User: The target is the Secretion system C-terminal sorting domain-containing protein from Bacteria, and the binder is a nanobody, with both chains numbered straight along the sequence shown.
Target sequence: MITPNEFAISQNYPNPFNPTTVISFSLPVAGLVNLEVFNINGRNVGSAQDRPLRDGWMEAGQHNITFDGSDLPSGIYFARMTAEDYTQTQKLVLLK
Starting nanobody, the first reference: EVQLVESGGGLVQAGGSLRLSCVASGIVSDSYVMAWYRQPPGNERDWVATIFEGDTFYADSVKGRFTVSRDNAKNTLYLQMNSLEPEDTATYYCWDMERDIWGQGTLVTVSS

Predicted starting complex, target first:
């Protein structure tokens, strides 16, 4: 098992996507992780409006979370990951 | 605590130009998603433009007329507004998506 050296969020794959993509991130230590997806209007659009895609304790290592855009219009979305003091955003391109 | 302060709004005639500024009290970098929104009188807040790393995105109603940019050395986000129309009249807000912080807004009034 390879434990990452640092927090990181990778470019989602596939991108552009239709209608699903995988958001990948790494945690060097176990801890609380928040992953939210926003539209360009700043509204949360995860699996339910106003809810994060992931919010909770995660073990150290490499993680993959599926984002399903089936109910969303084509466009630009942002995935924001927060863990400890780490915060990073990835651009997601939904092309139906 | 990071704060955003917009400025540069005012009264301008149709066809004119204004440049809005949004000064952050903390670090602003290319990795931060930042945006401009506007709230016309009596209406909801509408998206105007977004900047992330070298990419800029615009609402159709402002494309070709507005340009968003930032100067990381000055912790400042800009909105250059050209060919202004009365429909652009609104309070313009700066938004930092990374920190989920909004500025207080600056009023732009475009007279015909």
């Amino acid at each position: 098992m390879i434990t990452p050296n640092e927090f990181a969020i990778s470019q989602n794959y596939p991108n552009p996507f239709n209608p699903t993509t995988v958001i990948s991130f790494s945690l060097p230590v176990a801890g609380l992780v928040n992953l939210e997806v926003f539209n360009i209007n700043g509204r949360n659009v995860g699996s339910a409006q106003d809810r994060p895609l992931r919010d909770g304790w995660m073990e150290a290592g490499q993680h993959n979370i599926t984002f399903d855009g089936s109910d969303l219009p084509s466009g630009i979305y942002f995935a924001r990951m927060t863990a400890e003091d780490y915060t990073q955003t990835q651009k997601l391109v939904l092309l139906k | 605590e990071v704060q955003l302060v917009e400025s540069g709004g005012g009264l301008v005639q149709a066809g004119g130009s204004l440049r809005l500024s949004c000064v952050a009290s903390g670090i602003v970098s290319d990795s931060y998603v930042m945006a401009w929104y506007r709230q016309p009188p009596g209406n909801e807040r509408d998206w105007v433009a977004t900047i992330f790393e070298g990419d800029t995105f615009y609402a159709d109603s402002v494309k070709g007329r507005f340009t968003v940019s930032r100067d990381n050395a000055k912790n400042t986000l800009y909105l250059q507004m050209n060919s202004l129309e009365p429909e652009d009249t609104a309070t313009y807000y700066c938004w930092d998506m990374e920190r989920d912080i909004w500025g207080q807004g600056t009023l732009v009034t475009v007279s015909s």
Every structure and every binding result discussed here comes out of a computer model; none was measured at the bench. Take the F57R/E98Y variant first. It puts Arg at Phe57 in the binder's CDR2 loop and Tyr at Glu98 in its CDR3 loop. Is it a better binder than the reference?

Reply: No, it is predicted to be the poorer binder, so the reference stays as it is. Neither the reference nor the variant has a pose the model trusts, so there are no contacts to compare at Phe57 or Glu98, before or after. The structures leave this result unexplained, and the two substitutions can't be separated.

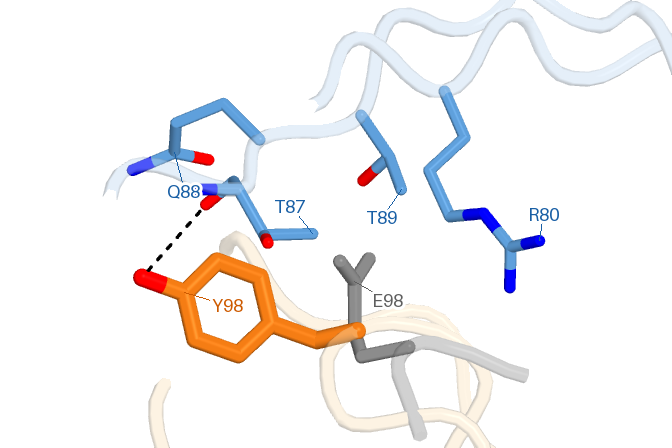
Close-up of E98Y, with the old side chain in gray, the new one in orange, and the target's Arg80, Thr87, Gln88 and Thr89 in blue. Each close-up shows one of several predicted models, with close polar atoms joined by dashes; some don't hold up in repeat predictions, and the text doesn't count them.

User: If F57E/M97V were adopted, would it be worth keeping? Phe57 in CDR2 becomes acidic, and Met97 in CDR3 becomes a smaller Val.

Reply: No, binding is predicted to decline with it, and the reference is unchanged. Again the model settles on no reliable pose for either binder, so nothing shows what Glu57 or Val97 would touch. The contacts offer no reason here.

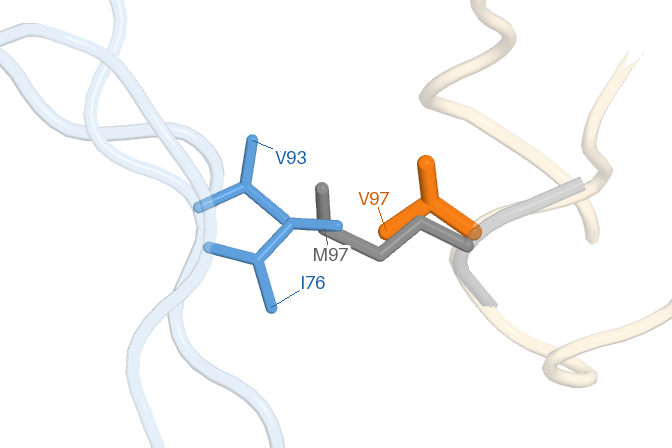
Close-up of M97V, the old binder laid onto the new pose, with the target's Ile76 and Val93.

User: Does M97R compromise binding? It swaps the same CDR3 Met for a long, positively charged Arg.

Reply: It doesn't; it is predicted to strengthen binding, and M97R is carried into the reference. A confident pose now appears. In it, the binder's Arg97 forms a salt bridge with the target's Glu36, packs against Phe38, and hydrogen-bonds to Asn44 and to the backbone of Gly42. Its own backbone also bonds to the target's Arg80. The likely reason is charge: a positive side chain suits Glu36, where Met has nothing to offer. One cost is visible, as Arg97 also sits near the like-charged Arg80.

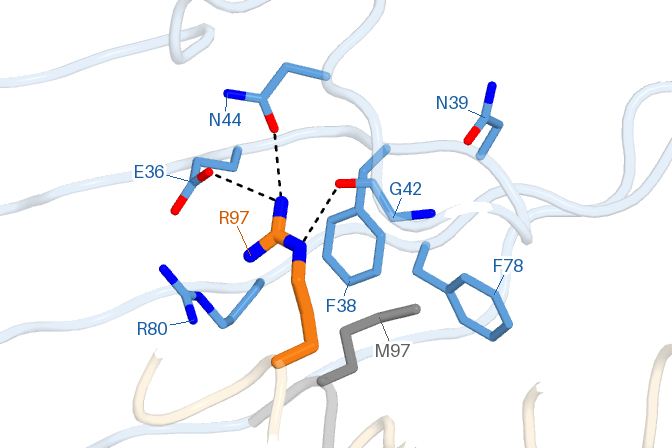
Close-up of M97R, with the target's Glu36, Phe38, Asn39, Gly42, Asn44, Phe78 and Arg80.

User: Tag the V33E/R99F variant: better, worse or tie? Val33 is in CDR1 and Arg99 in CDR3.

Reply: Worse, and by a wide margin in the predictions; the reference stands. In the reference, the binder's Val33 packs against the target's Phe38 and Phe78, while Arg99 has no steady contact with the target. The variant has no confident pose. A charged Glu probably sits poorly against two aromatic rings, though the pair doesn't prove which substitution did the harm.

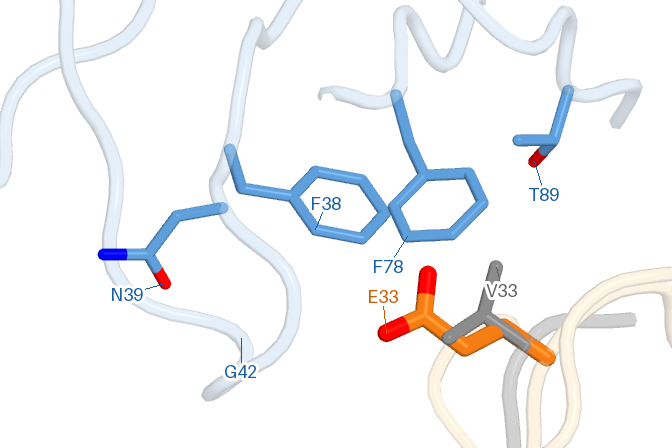
Close-up of V33E, the variant laid onto the earlier design's pose, with the target's Phe38, Asn39, Gly42, Phe78 and Thr89.

User: Does E98R bring about stronger binding than the reference's? It reverses the charge at that CDR3 position.

Reply: No, binding is predicted to weaken, and the reference keeps Glu98. There, Glu98 forms a salt bridge with the target's Arg80 and a hydrogen bond with Thr89, and its backbone bonds to Arg80 as well. With Arg98 the confident pose is lost. This is a single substitution, so the change is its own; repulsion between Arg98 and the target's Arg80 is a reasonable inference.

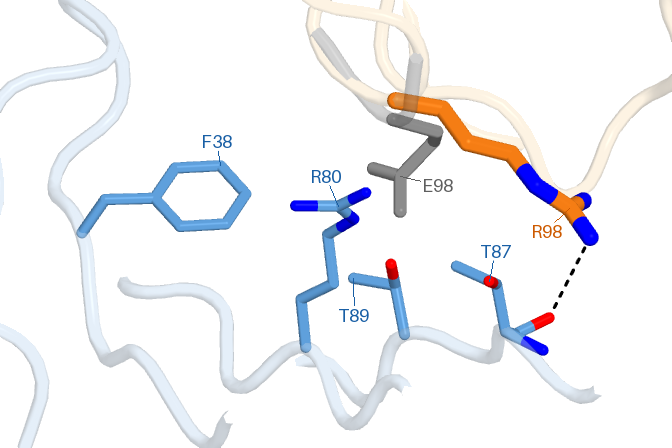
Close-up of E98R, with the target's Phe38, Arg80, Thr87 and Thr89.

User: Is the V33R/R99H variant a better binder than the reference? Val33 now becomes positive rather than negative, and Arg99 becomes His.

Reply: No, it is predicted to be a much poorer binder, and the reference is kept. Val33's packing on the target's Phe38 and Phe78 can no longer be placed, because the variant lacks a trustworthy pose. Together with V33E/R99F, this suggests that charge of either sign is unwelcome beside those rings, but Arg99 changed both times, so some doubt remains.

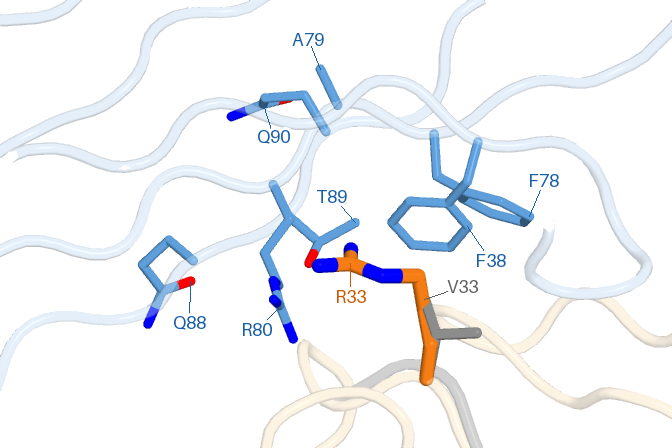
Close-up of V33R, the variant laid onto the earlier design's pose, with the target's Phe38, Phe78, Ala79, Arg80, Gln88, Thr89 and Gln90.

User: If F57Y/E98N were adopted, would it be worth keeping? Phe57 gains a hydroxyl, and Glu98 becomes a neutral amide.

Reply: Yes, binding is predicted to improve greatly with it, and both substitutions join the reference. Phe57 packs on the target's Ile40 and Ile76; Tyr57 keeps both and adds Phe78. Asn98 gives up Glu98's salt bridge with Arg80, but packs on Arg80 and Thr87 and hydrogen-bonds to both Thr87 and Thr89. Nearby, the binder's Ser31 gains a backbone-to-backbone bond with Thr89, Tyr32 packs on Thr87, and Trp47 bonds to the backbone of Ile40. A neutral polar side chain plausibly suits the two threonines, but the gain belongs to the pair.

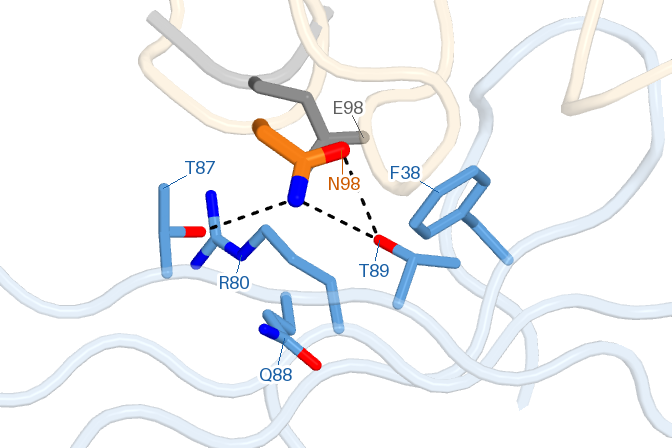
Close-up of E98N, with the target's Phe38, Arg80, Thr87, Gln88 and Thr89.

User: Does S31K/W95Y compromise binding? Ser31 is in CDR1 and Trp95 at the start of CDR3.

Reply: It doesn't; the predictions have it strengthening binding, and both substitutions are carried forward. Lys31 repeats Ser31's contacts, packing on the target's Gln88 and sharing a backbone-to-backbone bond with Thr89. Trp95 packed on Gly42, whereas Tyr95 touches nothing steadily. The gains lie elsewhere: Arg97's backbone bonds to the target's Arg80, and the binder's Asp100 forms a salt bridge with that same Arg80, though Arg97 loses its packing on Gly42. The contacts don't show which substitution helps.

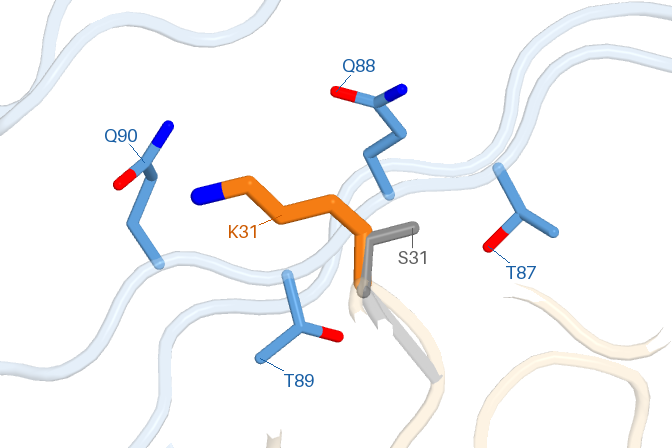
Close-up of S31K, with the target's Thr87, Gln88, Thr89 and Gln90.

User: Tag the Y57E/N98A variant: better, worse or tie? It makes CDR2's Tyr57 acidic and trims CDR3's Asn98 to a methyl group.

Reply: Worse, with a large predicted drop, so the reference holds. Its Tyr57 packs on the target's Ile40, Ile76 and Phe78, and its Asn98 hydrogen-bonds to Thr87 and Thr89. The variant has no confident pose to show either replacement at work. Glu is a poor match for a greasy patch and Ala cannot hydrogen-bond through its side chain, so either could contribute.

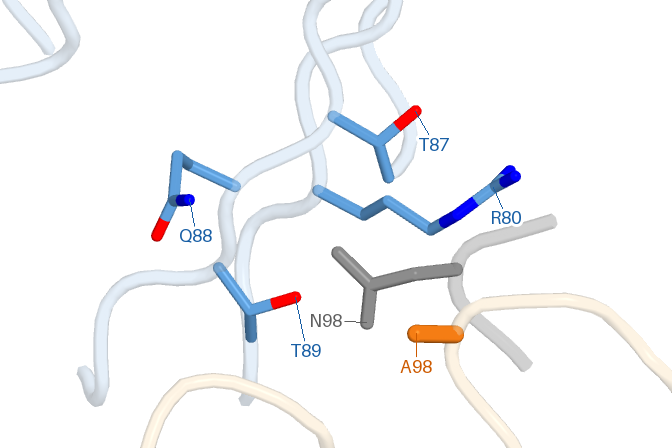
Close-up of N98A, with the target's Arg80, Thr87, Gln88 and Thr89.

User: Does N98D bring about stronger binding than the reference's? The side chain stays about the same size but becomes negative.

Reply: No, binding is predicted to weaken severely, and Asn98 stays. Asp98 still packs on the target's Arg80 and Thr87, bonds to Thr89 and keeps its backbone bond to Arg80, but it loses the hydrogen bond to Thr87. Lys31's backbone bond with Thr89 and Asp100's salt bridge with Arg80 go too. The neutral amide seems to suit the threonines better than a charge does, though so large a fall is more than these contacts plainly explain.

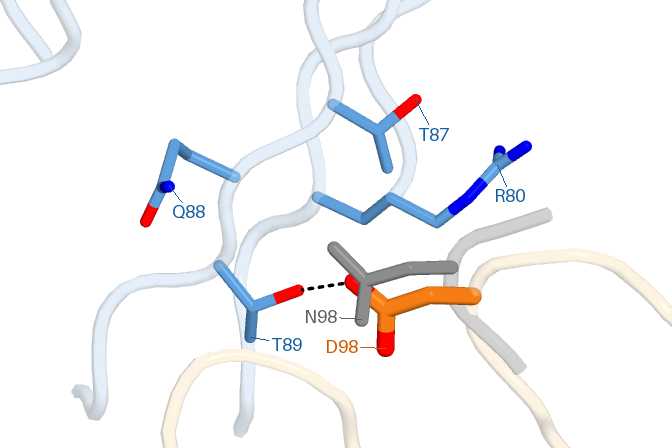
Close-up of N98D, with the target's Arg80, Thr87, Gln88 and Thr89.

User: Is the Y32F/F52I variant a better binder than the reference? Tyr32 in CDR1 loses its hydroxyl, and Phe52 in CDR2 loses its ring.

Reply: No, it is predicted to be far poorer, and the reference is unchanged. There, Tyr32 packs on the target's Thr87, and Phe52 packs on Phe78, Thr89 and Lys91. The variant has no reliable pose. Losing Phe52's flat aromatic surface may matter, but the two substitutions aren't separated.

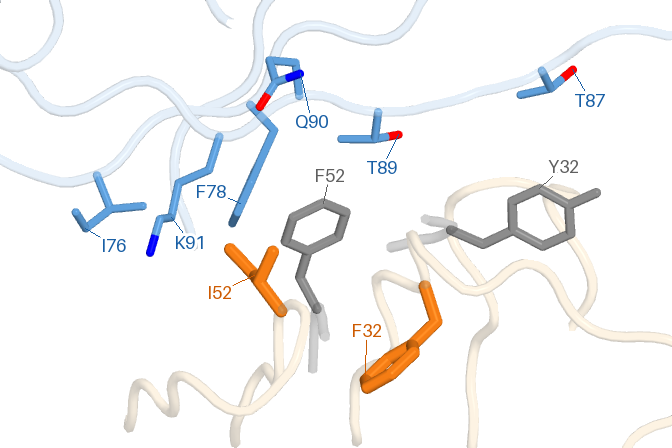
Close-up of F52I and Y32F, with the target's Ile76, Phe78, Thr87, Thr89, Gln90 and Lys91.

User: If Y32N/Y57F were adopted, would it be worth keeping?

Reply: No, binding is predicted to decline with it, and the reference stays. Phe57 packs on the target's Ile40, Ile76 and Phe78 just as Tyr57 does, while Asn32 has only a marginal contact with Thr87. Farther off, Val33 loses Phe38, Trp47 loses its bond to Ile40's backbone, and Arg97 loses its salt bridge with Glu36, though it regains packing on Gly42. Asn's smaller, non-aromatic side chain may be part of the problem, but the pair leaves that open.

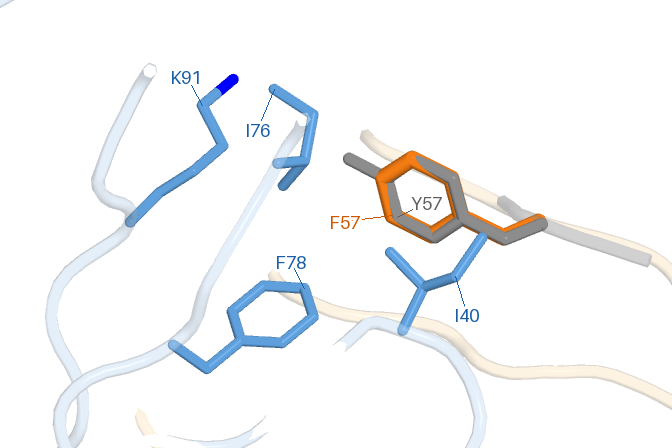
Close-up of Y57F, with the target's Ile40, Ile76, Phe78 and Lys91.

User: Does K31D/R97Q compromise binding? Both positions lose a positive charge.

Reply: Yes, binding is predicted to be compromised, and the reference is kept. Asp31 holds on to Lys31's contacts and adds a hydrogen bond to the target's Gln88. Gln97 keeps Phe38 and the backbone bond to Arg80, but loses the salt bridge with Glu36 and the bonds to Gly42 and Asn44. Asp100's salt bridge with Arg80, Asn98's backbone bond to Arg80 and Val33's packing on Phe38 also vanish, while Phe52 gains Gln90. Neutral Gln cannot answer Glu36's charge, which is a likely factor.

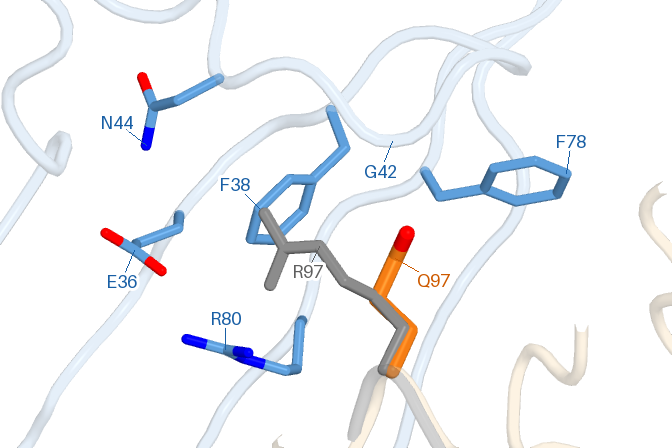
Close-up of R97Q, with the target's Glu36, Phe38, Gly42, Asn44, Phe78 and Arg80.

User: Tag the R97Y variant: better, worse or tie? Here Arg97 alone gives way to an aromatic side chain.

Reply: Worse, by a large predicted margin; Arg97 remains in the reference. Tyr97 packs on the target's Phe38 and Gly42 and keeps the bonds to Gly42's backbone and, from its own backbone, to Arg80. It loses Glu36 and Asn44, and Asn98's backbone bond and Asp100's salt bridge, both to Arg80, disappear. The missing positive charge is the likeliest reason.

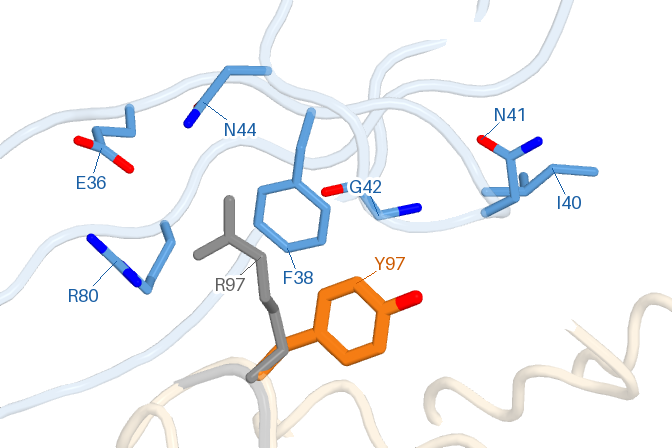
Close-up of R97Y, with the target's Glu36, Phe38, Ile40, Asn41, Gly42, Asn44 and Arg80.

User: Does F52V/R97K bring about stronger binding than the reference's? Lys keeps the charge at 97, while Val shrinks the side chain at 52.

Reply: No, binding is predicted to weaken greatly, and the reference stands. Lys97 retains the salt bridge with the target's Glu36 and the bond to Gly42's backbone, but loses Asn44. Val52 still packs on Phe78, yet gives up Thr89 and Lys91. Lys31's backbone bond with Thr89 and Asp100's salt bridge with Arg80 are lost, and Asn98's backbone bond moves from Arg80 to Thr87. Val's smaller surface may contribute, but the shares can't be divided.

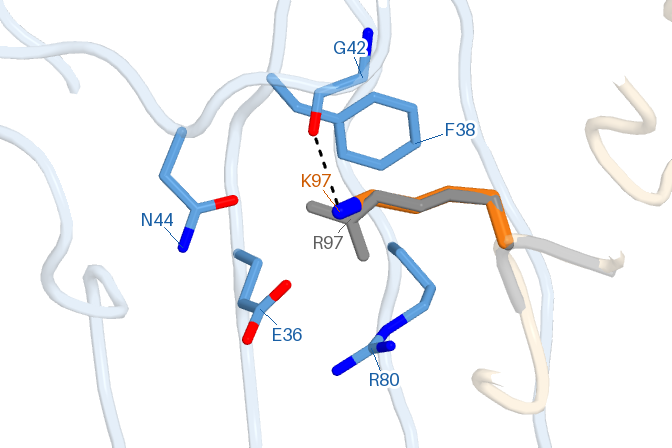
Close-up of R97K, with the target's Glu36, Phe38, Gly42, Asn44 and Arg80.

User: Is the K31L/N98K variant a better binder than the reference? CDR1 gains a greasy side chain and CDR3 a positive one.

Reply: No, it is predicted to be much poorer, and the reference is unchanged. The contacts of Lys31 with Gln88 and Thr89, and of Asn98 with Arg80, Thr87 and Thr89, have no counterpart, since the variant has no confident pose. Lys98 would bring positive charge towards the target's Arg80, a plausible problem, but Leu31 may share the blame.

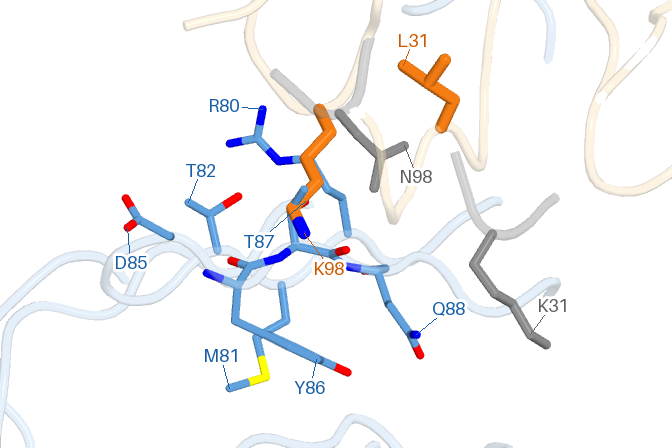
Close-up of N98K and K31L, the variant laid onto the earlier design's pose, with the target's Arg80, Met81, Thr82, Asp85, Tyr86, Thr87 and Gln88.

User: Which design is best overall?

Reply: The reference as it stood after S31K/W95Y, which is predicted to bind far better than the starting nanobody. It carries S31K, F57Y, W95Y, M97R and E98N.
Best design: EVQLVESGGGLVQAGGSLRLSCVASGIVSDKYVMAWYRQPPGNERDWVATIFEGDTYYADSVKGRFTVSRDNAKNTLYLQMNSLEPEDTATYYCYDRNRDIWGQGTLVTVSS

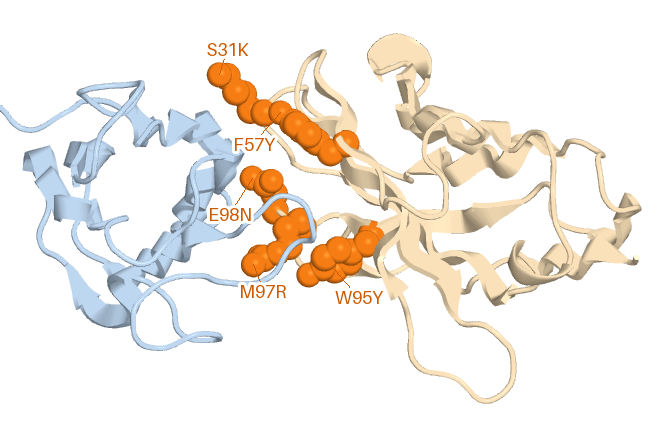
The whole final complex, with the target in pale blue, the binder in pale orange, and the side chains that differ from the start as orange spheres.

User: What does this target want from a binder?

Reply: The predictions favor Arg at binder position 97, reaching the target's Glu36, Gly42 and Asn44. Tyr alone does much worse there, and Gln and Lys also fall short, though each arrived with another substitution. At 98 they favor a neutral amide beside Thr87 and Thr89: Arg and Asp each lose out alone, and Ala and Lys do so in pairs.

Around the target's Phe38, Ile40, Ile76 and Phe78, they favor greasy or aromatic side chains: Val33, Phe52 and Tyr57. Charge at 33 or 57, or a smaller aliphatic side chain at 52, is best avoided, though those tests were all paired. Tyr32 is worth keeping on the same cautious terms. Position 31 is less settled, since Ser, Lys and Asp make similar contacts there. Asp100's salt bridge with the target's Arg80 also looks worth protecting, though no substitution tested it directly.